# Designing a minibinder for a Lactococcus iron chaperone

Target, an iron chaperone from Lactococcus: MTAEDYYATLDSSQDPHVLALRKLIMENAQVEELIAWSMPTFKLKATGKNFLSIKATKKFVSLYIFQDKGGDSVQQEIIFDTFKDYAPSTGGGGQMITVRFDYKKNLPEQLLKDFIQFQVKAVTEK

Starting binder: SIDELMDLLSEEVEKMTLEEVQEMFEEVQELWDEFEKYGEDEISEEAFDFIEEFLDDAFQYLIGEIQDREAEQQ

Predicted starting complex, target first:
């Protein structure tokens, strides 16, 4: 399955949010897009590591934000504060942080743009 | 609650090998795909949303565990 195959499966309720999120990632980071875990996954070219993934569900689109093992508590606090209205979660493990964008609400495009640029800097300057 | 379910899941995953975690991840994917096709018609909207959030948390947790364990093998 290719990333284009994944996006072709979306319905009209999902398309506006999912494709906008993809566009924001592609425009604000130097990434290679591939399929991992049956979802679009973006690797940063500078690090060669997984940076973000998109998981489209029936009711919301999730942005999966990758962290190194053990995480970074300061970075986690920043992400949780930045996306406090978007159901941030570690899933109990702390290896990733997810944020969720309900299809019934406007996608916060400027917030996401600013976050992606911030996150690129945060992971490349370690 | 979702937190309680995730605590139970993490306890079980801690006992598993990498291969067992990968098998569980595949099962969760299949369950989630089936659930999204049919589940909304069978239960309340509130119950559907609860299960979607739980599955999303489980999904992200399992991916993180797989990545961490693969990194430790290097």
């Amino acid at each position: 399955m290719t990333a284009e195959d994944y996006y072709a499966t979306l319905d009209s309720s999902q398309d506006p949010h999912v494709l906008a999120l993809r566009k924001l990632i592609m425009e604000n980071a130097q990434v290679e897009e591939l399929i991992a875990w049956s979802m679009p996954t973006f690797k940063l070219k500078a690090t060669g590591k997984n940076f973000l993934s998109i998981k489209a569900t029936k009711k919301f689109v999730s942005l999966y934000i990758f962290q190194d093992k053990g995480g970074d508590s300061v970075q986690q606090e920043i992400i949780f504060d930045t996306f406090k209205d978007y159901a941030p979660s570690t899933g109990g493990g702390g290896q990733m942080i997810t944020v969720r964008f309900d299809y019934k609400k406007n996608l916060p495009e400027q917030l996401l743009k600013d976050f992606i640029q911030f996150q690129v800097k945060a992971v490349t300057e370690k | 609650s979702i937190d309680e379910l995730m605590d139970l899941l993490s306890e079980e995953v801690e006992k598993m090998t990498l291969e067992e975690v990968q098998e569980m991840f595949e099962e969760v994917q299949e369950l989630w795909d089936e659930f999204e096709k049919y589940g909304e018609d069978e239960i309340s909207e509130e119950a559907f949303d609860f299960i979607e959030e739980f599955l999303d948390d489980a999904f992200q947790y399992l991916i993180g565990e797989i990545q961490d364990r693969e990194a430790e093998q290097q």

All structures and binding changes here are computed predictions, with no measurement to confirm them.

## Q60H

Problem: How does Q60H, in the binder's third helix, affect binding?

Solution: Predicted affinity falls. Glutamine hydrogen-bonds to target T98 and the S89 backbone, and lies against M96. Histidine bonds to the target's G91 backbone instead and leaves M96, suggesting that its rigid ring fits this site poorly. The starting design remains the incumbent, the best so far.

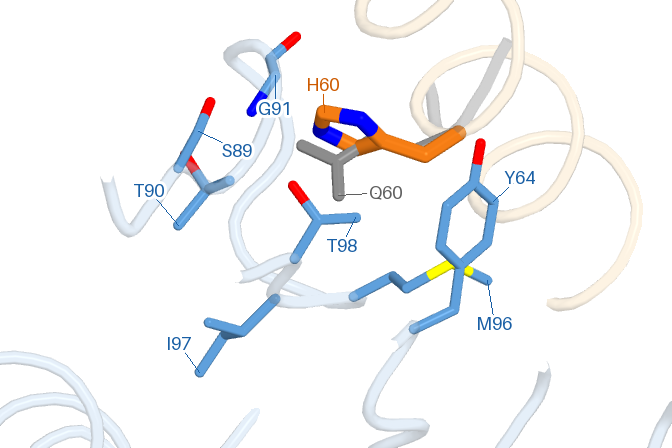
Q60H near target S89, G91, M96 and T98, with the old side chain gray, the new one orange and target residues blue. Here and below, any dashes link polar atoms that lie close in one sampled model; the text follows the consensus of the predictions, so the two can differ.

## E36N

Problem: What follows from E36N in the binder's second helix?

Solution: Predicted binding is weaker, and the mutation is dropped. E36 rests against target T57 and K58 and forms hydrogen bonds with K58. Asparagine keeps no lasting contact, perhaps because it is shorter and lacks a negative charge to complement the lysine.

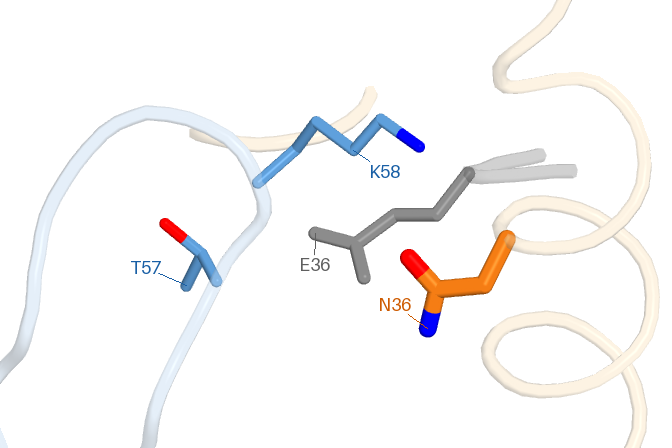
E36N beside target T57 and K58.

## Q67M

Problem: Late in the binder's third helix, what does Q67M do?

Solution: Predicted affinity holds steady, so the incumbent stays. Methionine preserves the packing against target W37 and F66 but cannot make glutamine's hydrogen bond to N50. A better match to the aromatic rings may offset that loss.

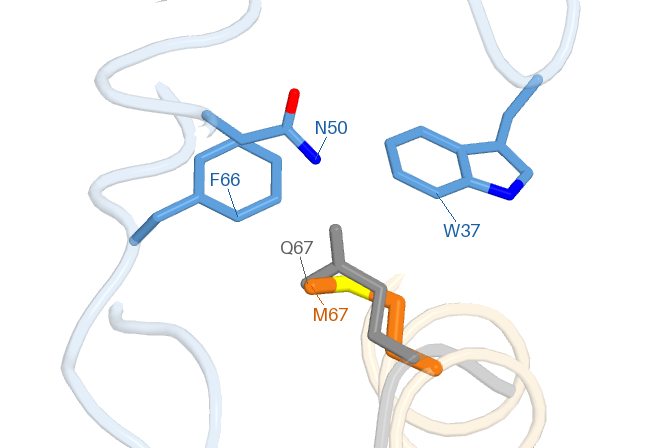
Q67M with target W37, N50 and F66.

## M6K

Problem: How does a candidate with M6K in the first helix fare?

Solution: The mutation is predicted to impair binding and is discarded. M6 touches target G91, whereas the charged lysine finds no stable partner. Binder E36 and E40 also lose contacts around target K58, so the cost may be partly indirect.

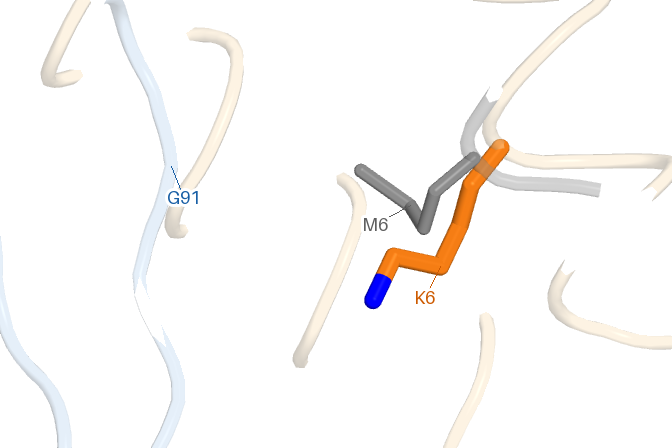
M6K near target G91.

## G64A

Problem: What happens when G64A adds a methyl group to the binder's third helix?

Solution: Predicted binding is essentially unchanged, and glycine stays. It only grazes target Q95 and M96, and alanine only grazes M96. The methyl appears to fit without adding useful packing.

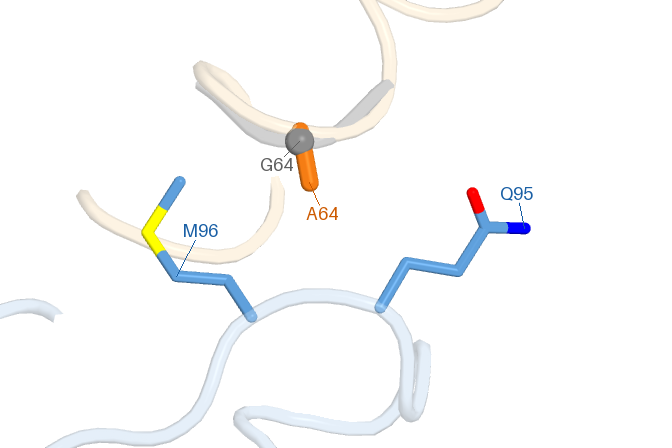
G64A beside target Q95 and M96.

## E72A

Problem: What is the effect of E72A, near the binder's C-terminus?

Solution: Predicted affinity is about the same, and the mutation is not kept. E72 merely brushes target K69, and alanine loses that contact. These opposite charges probably meet too loosely to contribute much.

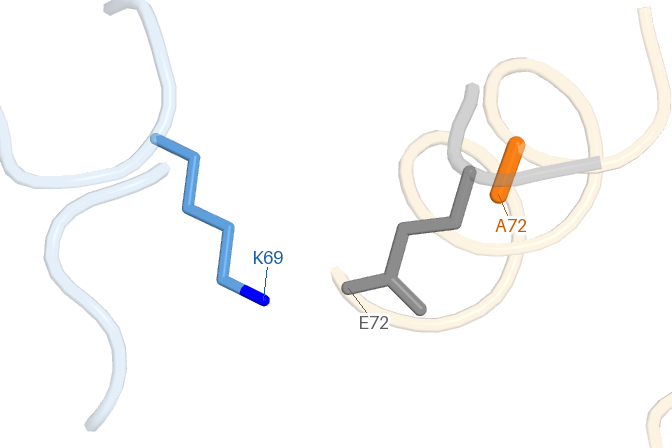
E72A near target K69.

## F25L

Problem: How does F25L, in the second helix, compare with the incumbent?

Solution: The two are level in predicted binding, so the incumbent stands. Phenylalanine and leucine both lie against target W37, which suggests that a hydrophobic side chain suffices here without being aromatic.

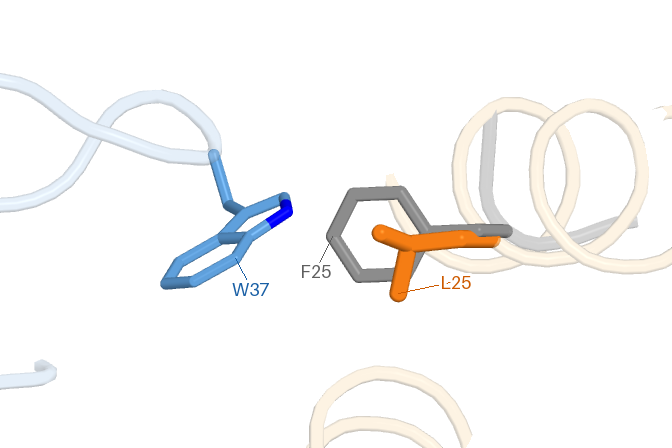
F25L against target W37.

## F59V

Problem: What does F59V, midway along the binder's third helix, change?

Solution: Predicted affinity hardly moves, and F59 is retained. Its ring reaches target M39, K55 and Y64, while the smaller valine reaches only Y64. The extra reach apparently adds little.

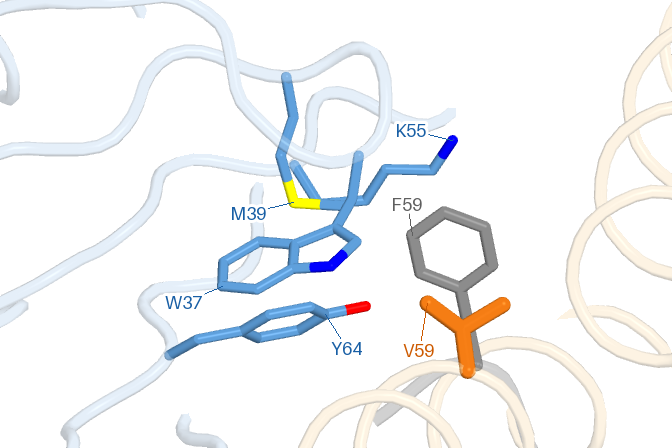
F59V with target M39, K55 and Y64.

## W32N/D56W/D57Q/Q67M

Problem: How does W32N/D56W/D57Q/Q67M, spanning the second and third helices, affect binding?

Solution: Predicted binding is far weaker, and the candidate is rejected. It has no reliable modelled placement, so only the old contacts offer clues. Binder W32 covers target K55 and T57. Binder D56 and D57 form salt bridges with target R100, and D56 also hydrogen-bonds to target S62 and Y64.

Removing both charges and forcing tryptophan into this polar site could be costly. Q67M is neutral alone, but the other mutations cannot be judged separately.

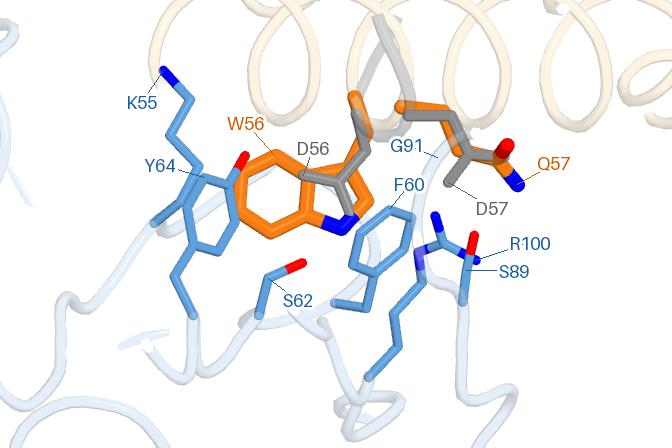
D56W and D57Q, overlaid on the earlier design's pose, near target S62, Y64, S89 and R100.

## M24F/Q29D/I43L/D68N

Problem: What results from M24F/Q29D/I43L/D68N, spread over the second helix, the following loop and the third helix?

Solution: Predicted affinity rises, and this candidate becomes the incumbent. Binder positions 24 and 43 make no persistent target contact before or after. D29 preserves the hydrogen bond to target S38, while N68 still touches target Q95 but loses aspartate's hydrogen bond to it.

Elsewhere, the backbone of binder D56 gains a hydrogen bond to target Y64, while binder M6 leaves target G91 and binder E36 leaves target T57. These contacts do not clearly explain the gain, and no single mutation can be credited.

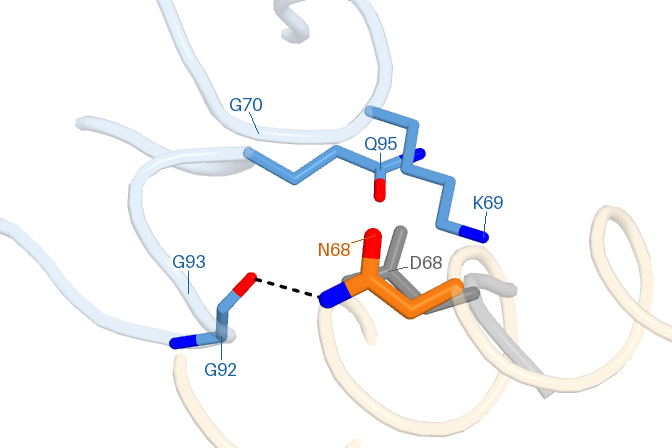
D68N near target K69 and Q95.

## E36G/E45A/F59K/Y61I

Problem: What does E36G/E45A/F59K/Y61I, in the second and third helices, do to the incumbent?

Solution: Predicted affinity falls sharply, so none of these mutations is kept. The candidate's position on the target is too uncertain to reveal new contacts. In the incumbent, E36 holds target K58, E45 skims K59 and K104, F59 meets K55 and Y64, and Y61 touches G92.

Removing acids and adding a lysine probably suits this lysine-rich surface badly, and glycine may loosen the helix. The individual effects remain unresolved.

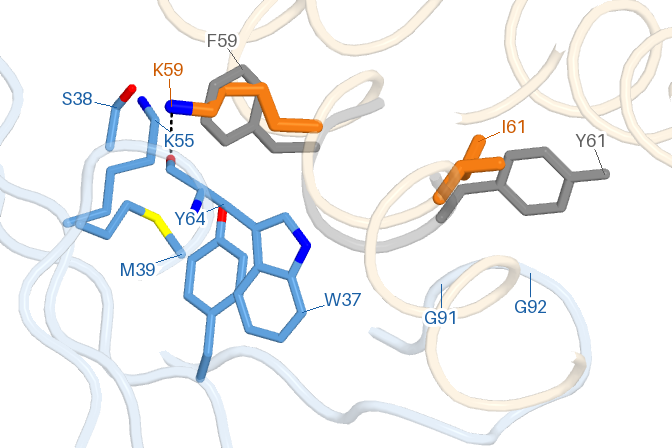
F59K and Y61I near target K55, Y64 and G92.

## Q67M with M24F/Q29D/I43L/D68N

Problem: How does the third-helix mutation Q67M fare in the current incumbent?

Solution: Here it is predicted to improve binding, and it is carried forward. Methionine keeps the contacts with target W37 and F66 and also reaches Q95. Binder D29 gains a salt bridge to target K55, though some contacts elsewhere are lost.

In this background Q67 already lacks its hydrogen bond to target N50. A hydrophobic replacement therefore has less to give up, which may explain why the same mutation was neutral earlier.

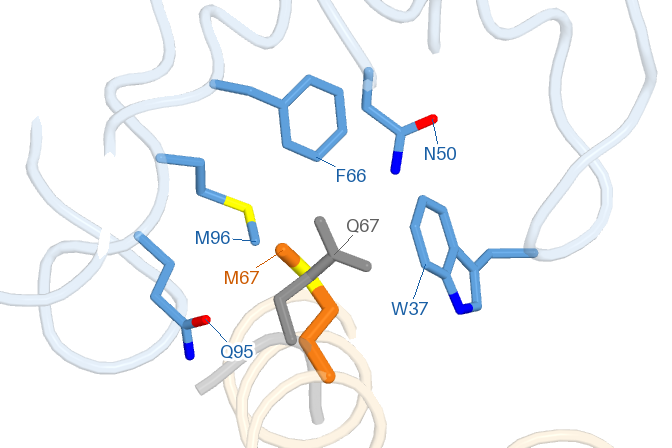
Q67M with target W37, N50, F66 and Q95.

## E36N with M67 present

Problem: With M67 in place, what does E36N do in the second helix?

Solution: Predicted binding weakens, and E36 stays. Asparagine still touches target K58 and hydrogen-bonds to its backbone, but no longer reaches T57. Keeping that bond seems insufficient without glutamate's length and charge.

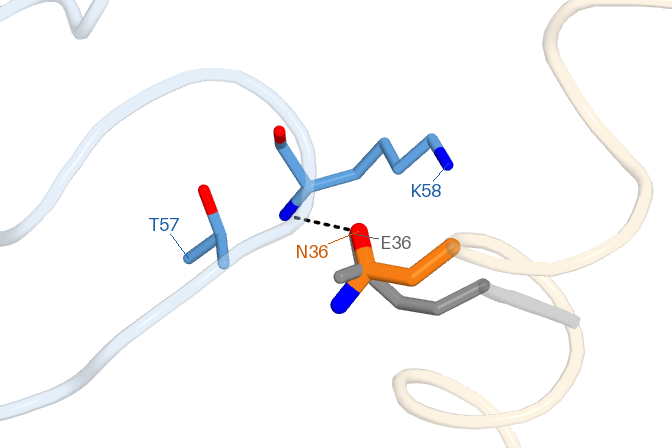
E36N next to target T57 and K58.

## W32Y

Problem: What comes of exchanging aromatic rings in the second helix with W32Y?

Solution: There is no appreciable change in predicted affinity, and tryptophan is retained. It spans target K55 and T57, while tyrosine touches only K55. A smaller ring against the lysine's hydrocarbon stem may be enough.

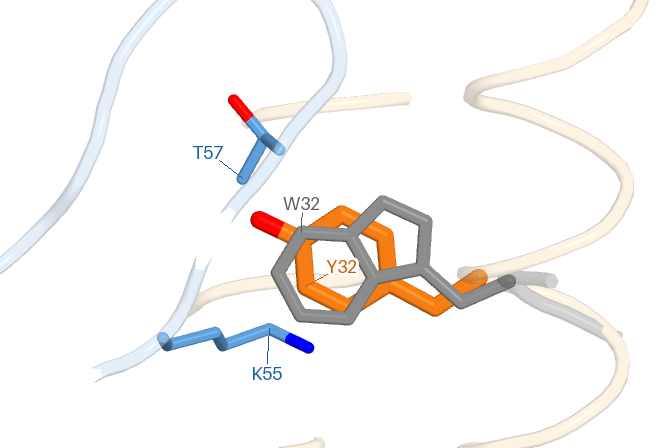
W32Y beside target K55 and T57.

## Q60T

Problem: How does the incumbent respond to Q60T in its third helix?

Solution: Predicted binding is stronger, making this candidate the incumbent. In this background glutamine contacts target Y64, G91, M96 and T98 without its original hydrogen bonds. Threonine nestles against target T90, M96, I97 and T98, and binder E52 gains a hydrogen bond to the target's K58 backbone.

A compact, branched side chain plausibly sits closer to this target strand. Threonine also keeps the M96 contact that histidine lost, although the two appear in different backgrounds.

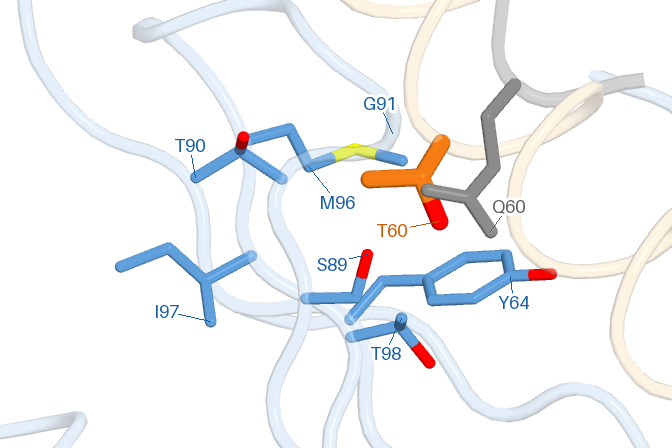
Q60T among target T90, M96, I97 and T98.

## E36N with T60 present

Problem: What is the effect of E36N in the second helix once T60 is present?

Solution: Predicted affinity drops steeply, and the incumbent is kept. Asparagine still leans on target K58 but loses the hydrogen bonds to it and the packing against T57. The size of the penalty varies with background, yet every comparison is consistent with a preference for the longer, charged glutamate.

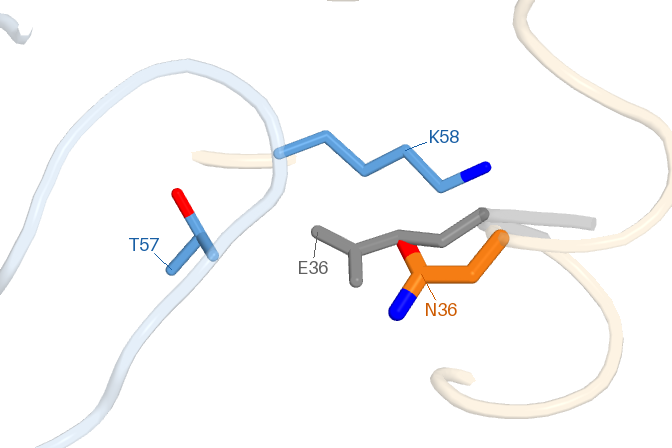
E36N alongside target T57 and K58.

## What this target wants from a binder

The best design carries M24F/Q29D/I43L/Q60T/Q67M/D68N. Its predicted binding is far stronger than that of the starting design, and its interface is modelled with confidence.

Final binder: SIDELMDLLSEEVEKMTLEEVQEFFEEVDELWDEFEKYGEDELSEEAFDFIEEFLDDAFTYLIGEIMNREAEQQ

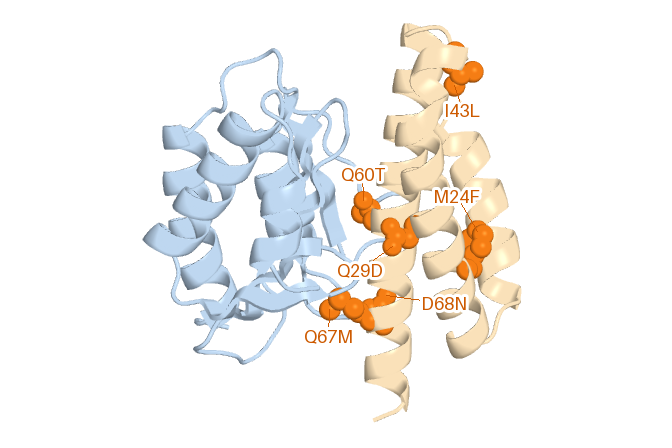
The final complex, with the target pale blue, the binder pale orange and side chains that differ from the start shown as orange spheres.

The predictions favor acidic side chains facing the target's basic residues. The clearest case is binder E36 at target T57 and K58. Binder E40, E45 and D49 pair with the target lysines K58, K59 and K104, while binder E53, D56 and D57 pair with target R100, though none of these is tested alone.

They also favor compact threonine at binder position 60, against target M96 to T98, and, in the later background, methionine at 67, against target W37 and F66. Binder positions 25, 32 and 59 supply hydrophobic packing but tolerate smaller side chains: leucine, tyrosine and valine, respectively. Alanine at binder position 64 or 72 makes little difference.

The predictions argue against asparagine at binder position 36, histidine at 60 and lysine at 6. They also disfavor combinations that strip acids from the interface while adding bulk or positive charge to it.